Scientist: The target is a C-type lectin domain-containing protein from Percomorphaceae.

Target sequence: DHMSSCYAYNNYKPPNQRTWEEAREDCRRKNSDLTVVSNQTEKDHVNTQSPSEEGINGYWIGLRAVEGTWKWIDGSNLTDQTWIQQQAATDGYCVTSLNGRGWNTAICGDKNAWICEKKALSV

Starting minibinder: DDEERDRAEELAERWAVEQYRRGVRRGRKIIEVNGIRFVIELERKGPNTLRMRLYPEDDPERDQIIFIVETLN

Predicted starting complex, target first:
Amino acid sequence: DHMSSCYAYNNYKPPNQRTWEEAREDCRRKNSDLTVVSNQTEKDHVNTQSPSEEGINGYWIGLRAVEGTWKWIDGSNLTDQTWIQQQAATDGYCVTSLNGRGWNTAICGDKNAWICEKKALSV
Amino acid sequence: DDEERDRAEELAERWAVEQYRRGVRRGRKIIEVNGIRFVIELERKGPNTLRMRLYPEDDPERDQIIFIVETLN
Repeated sequence: DHMSSCYAYNNYKPPNQRTWEEAREDCRRKNSDLTVVSNQTEKDHVNTQSPSEEGINGYWIGLRAVEGTWKWIDGSNLTDQTWIQQQAATDGYCVTSLNGRGWNTAICGDKNAWICEKKALSV
Repeated sequence: DDEERDRAEELAERWAVEQYRRGVRRGRKIIEVNGIRFVIELERKGPNTLRMRLYPEDDPERDQIIFIVETLN
């Protein structure tokens, strides 16, 4: 009934940061994917653990604009639109998380740090 | 290299989950993957959360922070 999940914060600085697509591919090579947030508890965890450091302006998460909607990489739509209040979903934009600032939108081709998520292996 | 780091992350995660289940508050271990030594450092951040740092021994600025979080049922 309980599962351990792993959140890997790739807190690299330039020049080791990645575009959204490159970050997703890195996660997938590690049998994970960019993190998906399905409730406020997960959102709070992701935000508070996204450390702000010199050179890091955000951590990519698995949310991007697709055909005018904010869509998670698992195919579901963002359900709570108050989580992104700055702009409508515009193609070419992806979402970052950062402690203190929260979620922000950025061009998917920009380079940022990123967060991979997977279920942890049981011992 | 990326292959060694990916493998080190997998090994570190497995070990860290084991330590989490044992109630470890802090821990440190060195593992070696294809001749590259990686340091694993653990710190319990709460009743359901263990933080792991993973970095090459000779380049600790290439740090990776991994949280193991027990999900609610």

Colleague: Every structure and binding effect here is a computational prediction, not a measurement.

Scientist: The first mutant carries V17->N, F67->R and N73->H. Binder F67 pairs backbones with target Y7 and rests against Y9 and Q49, while V17 and N73 graze target V123 and D1, respectively. How would it fare against the start?

Colleague: Likely worse. R67 lies against target C6, near the positive K118, and the backbone bonds to target Y7 and S5 disappear. Losing the aromatic ring probably hurts, though that swap isn't isolated.

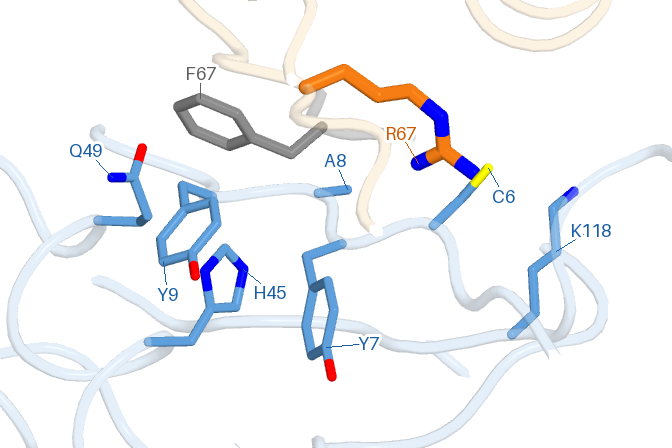
F67->R near target Y7, Y9, Q49 and K118, with the old side chain gray, the new one orange and target residues blue. The close-ups each come from a single predicted structure, whose polar contacts are dashed; only those that persist from model to model count as bonds in the text.

Scientist: Binder I66 touches target A8, and E70 hydrogen-bonds to target H2. Is I66->R with E70->F beneficial, detrimental or neutral?

Colleague: Detrimental, by prediction. R66 still touches target A8, while F70 trades the hydrogen bond for contact with target S4. A charge may sit poorly against alanine's methyl group, but either swap could be responsible.

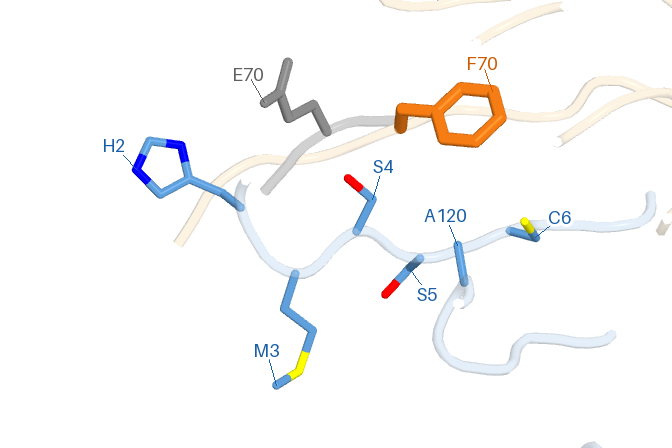
E70->F near target H2, M3 and S4.

Scientist: Could E70->H alone, replacing that partner of target H2, boost binding?

Colleague: No, predicted binding stays level. H70 pairs backbones with target S5 and leans on H45, perhaps offsetting the lost bond.

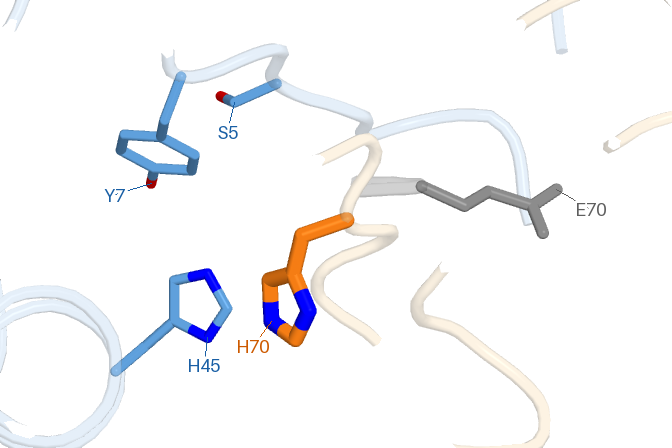
E70->H near target S5, Y7 and H45, with the old binder overlaid on the new pose.

Scientist: How would V17->I, D63->I and I68->P compare with the incumbent? The old residues only brush the target: V17 at V123, D63 at N11 and Y12, and I68 at S4 and S5.

Colleague: Binding is expected to be worse, and no reliable bound arrangement emerges. Proline lacks a backbone NH and may disrupt the binder's fourth strand, which pairs with the target, but there are no contacts to confirm this.

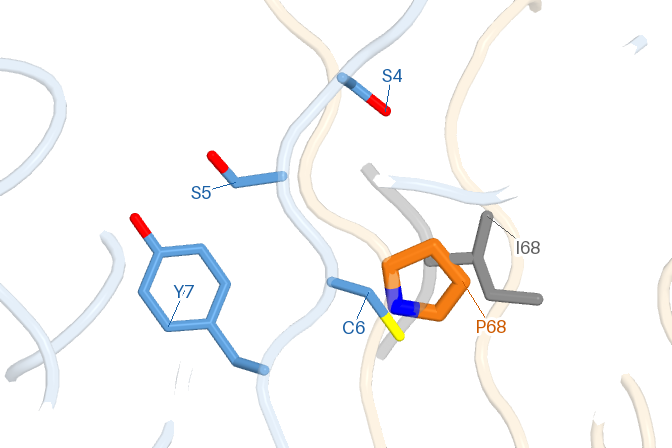
I68->P near target S4, S5, C6 and Y7.

Scientist: In the binder's first helix, D6 touches target K30 and sits near the negative D26. Which label fits D6->E?

Colleague: Detrimental, as modelled. E6 forms a salt bridge with target R29 but remains near D26. The binder shifts, losing E13's contact with target C6 and T71's backbone pairing with target M3. The longer side chain may gain its bridge at their expense.

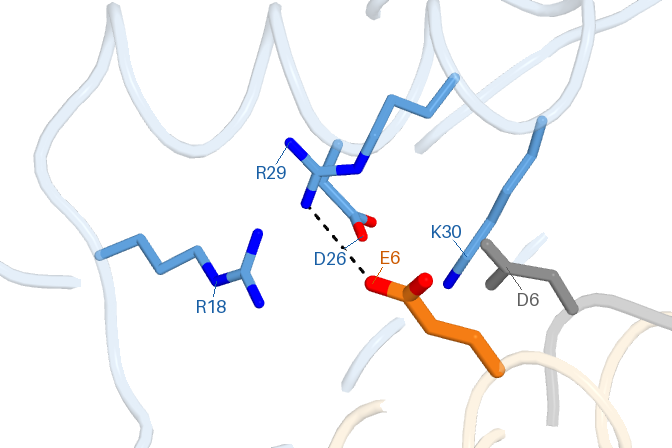
D6->E near target D26, R29 and K30.

Scientist: On the binder's strand, V69 pairs with target S5 and packs against Y7. Could V69->E strengthen binding?

Colleague: No, it is predicted to weaken it. E69 hydrogen-bonds to target H45 but gives up both original contacts. A nonpolar side chain probably suits the tyrosine ring better than a carboxylate does.

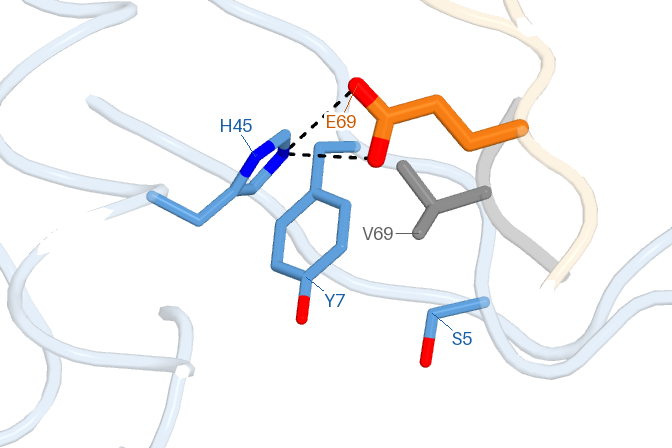
V69->E near target S5, Y7 and H45.

Scientist: Suppose the binder carries E18->V, D63->V and I68->H. Helix residue E18 has no stable partner, D63 skims target N11 and Y12, and I68 skims target S4 and S5. How would it fare?

Colleague: Likely worse than the incumbent. V18 meets target V123 and binder I65 meets target N11, but V63 and H68 make only glancing contact, and binder E13 leaves target C6. These changes don't single out a cause.

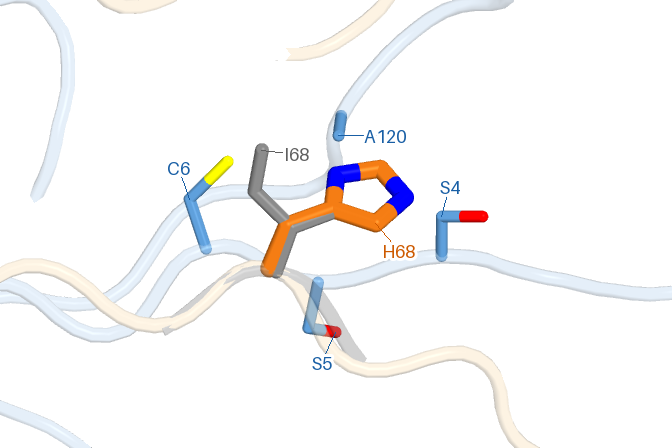
I68->H near target S4, S5, C6 and A120.

Scientist: How would you label E70->Q, again replacing the hydrogen-bond partner of target H2?

Colleague: Neutral, in the prediction. Q70 bonds to target S5's backbone and to H45. The binder moves, bringing D63 to target Y12 and N16 while losing contacts with target A8, Y9 and N10. Gains and losses seem to cancel.

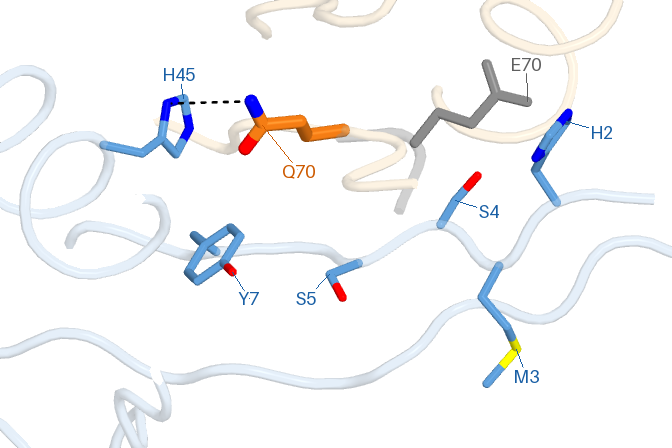
E70->Q near target H2, S5 and H45.

Scientist: Binder helix residue E9 lies against target K30 and forms a salt bridge with it. Could E9->I raise affinity?

Colleague: No, computed affinity falls. I9 keeps the packing without the bridge, and binder E70 loses its bond to target H2. A bulky, greasy group may be unwelcome beside the charged lysine.

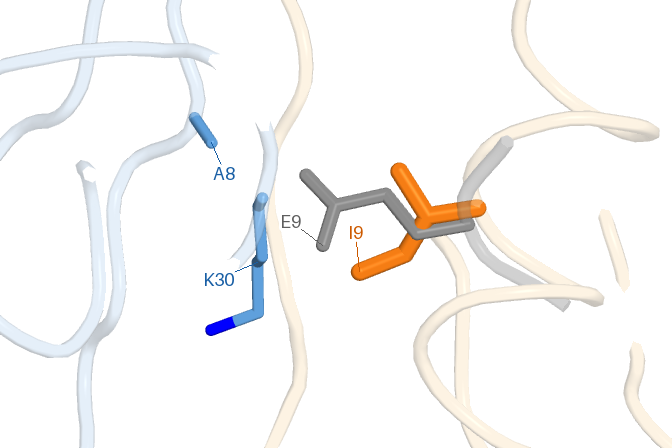
E9->I near target A8 and K30.

Scientist: How would E9->L with I65->A compare? E9 has that bridge to target K30, and I65 pairs backbones with target Y9.

Colleague: Likely worse again. L9 merely packs against target K30, and A65 grazes target Y9 and N11. The strand slips, so binder I66 pairs with target Y9 and binder F67 loses its backbone bond to target Y7. Either swap could contribute.

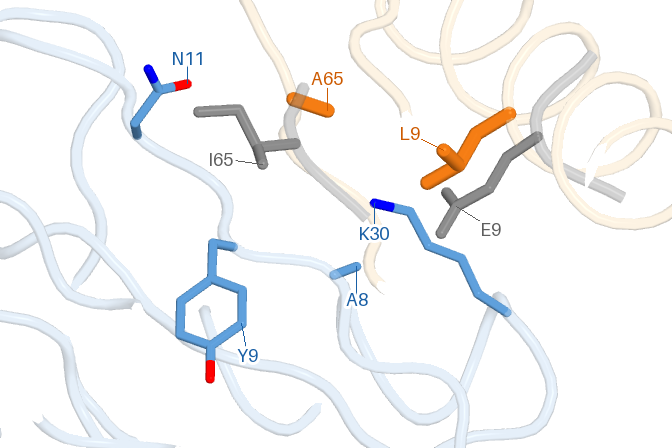
I65->A and E9->L near target Y9, N11 and K30.

Scientist: At the end of the binder's strand, T71 hydrogen-bonds to the backbone of target M3. Is T71->F beneficial, detrimental or neutral?

Colleague: Beneficial, by a large predicted margin, and this mutant becomes the incumbent. F71 packs against target H2 and M3. The pose changes: binder Y20 reaches target D1, D63 bonds to target N16, and Q64 pairs backbones with target N11. Some contacts go, including I65's pairing with target Y9. The broad ring may favor a better seating of the whole strand.

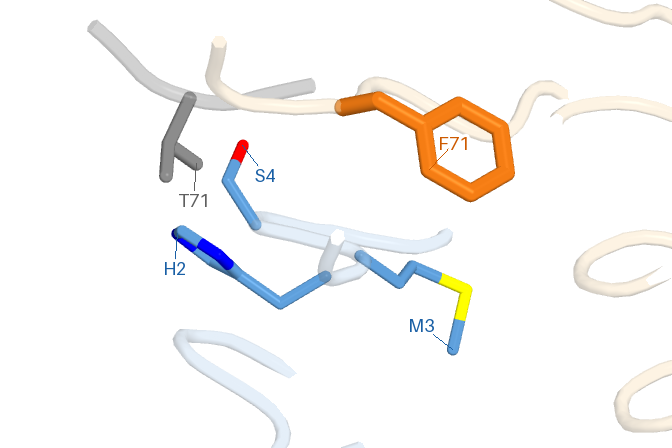
T71->F near target H2, M3 and S4, with the old binder overlaid on the new pose.

Scientist: Now binder I66 pairs with target Y9, F71 covers target H2 and M3, and L72 pairs with target H2 and touches S4. Could I66->L, F71->A and L72->R boost binding?

Colleague: No, predicted binding drops sharply. L66 touches target A8, A71 pairs with target M3, and R72 keeps only packing against target H2. The recent gains at binder Y20, D63 and Q64 vanish. Removing the ring plausibly undoes its benefit, though the other swaps may add to the loss.

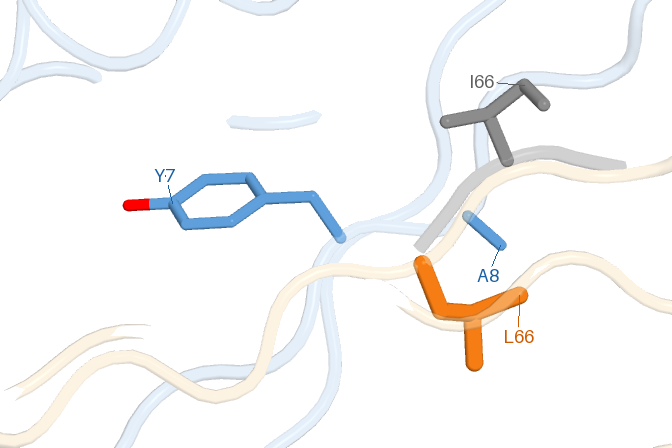
I66->L near target Y7 and A8, with the old binder overlaid on the new pose.

Scientist: How would E9->S fare against the F71 incumbent, where E9 still bridges to target K30?

Colleague: Likely on par. S9 scarcely reaches target K30, so the bridge looks dispensable here. The isoleucine and leucine mutants may have suffered more from nonpolar bulk than from lost charge, although they also lacked F71.

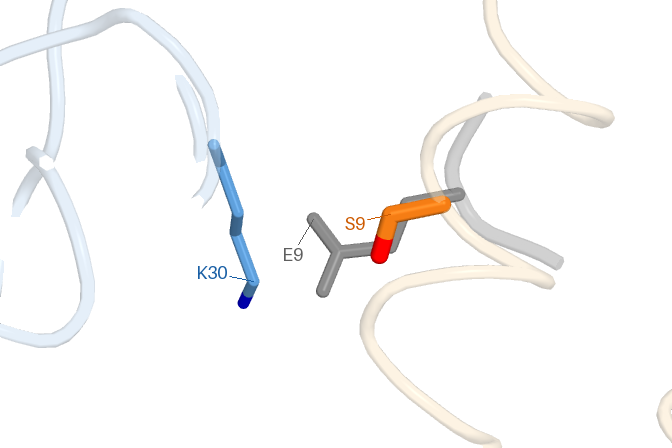
E9->S near target K30.

Scientist: In the incumbent, I65 rests on target Y12, and E70 makes backbone bonds with target S4 and S5. Which label fits I65->T with E70->I?

Colleague: Beneficial, as computed, giving a new incumbent. T65 pairs with target Y9 and hydrogen-bonds to N11, while I70 touches target H2. The binder shifts, dropping those Y20, D63 and Q64 contacts, and its R5 bridges to target D26 despite the nearby positive R18 and R29. Threonine suits strands and adds a hydroxyl, which may help on this polar patch, but neither swap is isolated.

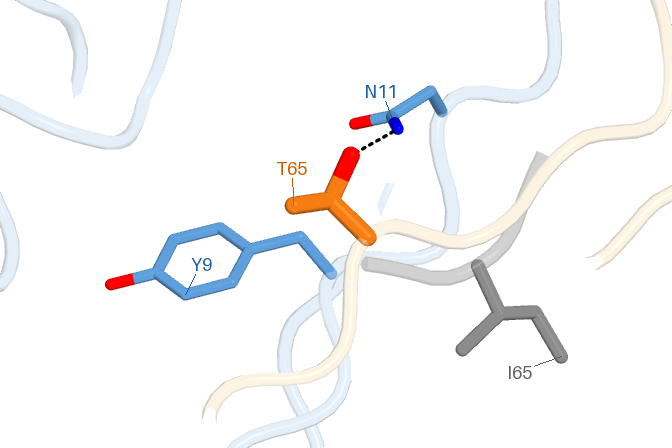
I65->T near target Y9 and N11, with the old binder overlaid on the new pose.

Scientist: Could E61->D, I68->F and I70->E improve on that? Binder loop residue E61 grazes target N11 and K13, I68 touches target C6, and I70 touches target H2.

Colleague: Yes, binding is predicted to strengthen, and all three carry forward. F68 pairs with target Y7 and nestles against Y9, H45 and Q49, much as binder F67 originally did. The restored E70 touches target M3 and A120 and pairs with L121, while D61 only brushes target K13. Aromatic packing and the new backbone pairing plausibly help, though the credit can't be divided.

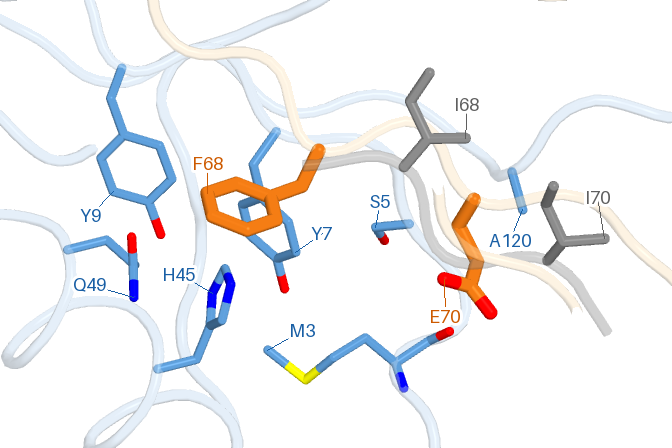
I68->F and I70->E near target M3, Y7, Y9, H45, Q49 and A120.

Scientist: How would D63->N, Q64->P and I66->T fare? Binder D63 touches target Y12 and bonds to N16, while Q64 and I66 pair with target N11 and Y9, respectively.

Colleague: Likely worse than the incumbent. Those contacts persist, and T66 adds a bond to target N11. Elsewhere packing is reshuffled, with binder R5, Y20 and V69 leaving target Y12, V123 and L121. Proline may strain the strand, but the contacts offer no clear explanation.

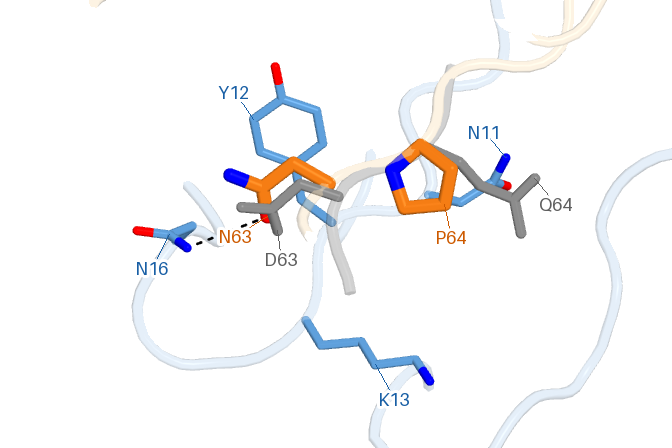
D63->N and Q64->P near target N11, Y12 and N16.

Scientist: Binder R62 pairs with target K13, V69 touches target L121, and L72 pairs with target L121 while packing along A120 to S122. How would you label R62->Q, V69->W and L72->V?

Colleague: Neutral, by prediction, so the incumbent stays. Q62 adds bonds to the backbone of target K13 and P14, W69 touches target C6 and L121, and V72 pairs with target L121 and V123. Losing leucine's packing may offset these additions.

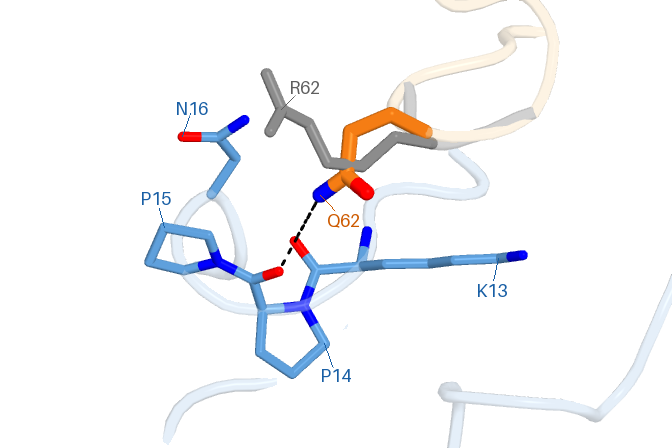
R62->Q near target K13 and P14.

Scientist: Which design ranks highest overall?

Colleague: The one carrying E61->D, I65->T, I68->F and T71->F. It is predicted to bind far better than the start, with a confidently modelled interface.

Its sequence: DDEERDRAEELAERWAVEQYRRGVRRGRKIIEVNGIRFVIELERKGPNTLRMRLYPEDDPDRDQTIFFVEFLN

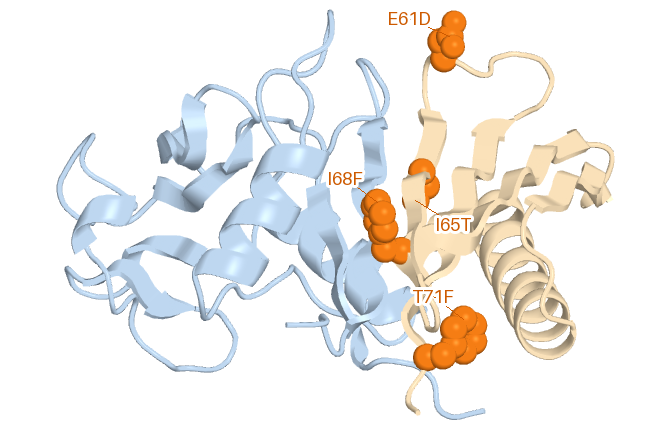
The final complex, with the target pale blue, the binder pale orange and side chains that differ from the start as orange spheres.

Scientist: What does this target want from a binder?

Colleague: The predictions favor extended backbone pairing, with binder positions 62, 64, 66 and 68 running along target K13, N11, Y9 and Y7, and positions 70 and 72 holding target L121. They favor an aromatic ring against target Y9, H45 and Q49, supplied by F68, and another at 71, which ends up against target L121 and V123. F71 is the only gain traced to a single swap.

Polar side chains seem suited to binder 63 and 65, which finally bond to target N16 and N10. On the binder's helix, acidic D2, D6 and E13 meet target R18, the R29 and K30 pair, and K118, respectively, while position 9 tolerates serine.

The predictions argue against lengthening binder D6 to glutamate, putting nonpolar bulk at 9 or placing an acid at 69. With less certainty, because the swaps come in groups, they also disfavor proline in the pairing strand, arginine at 66 or 67, and shrinking F71 to alanine.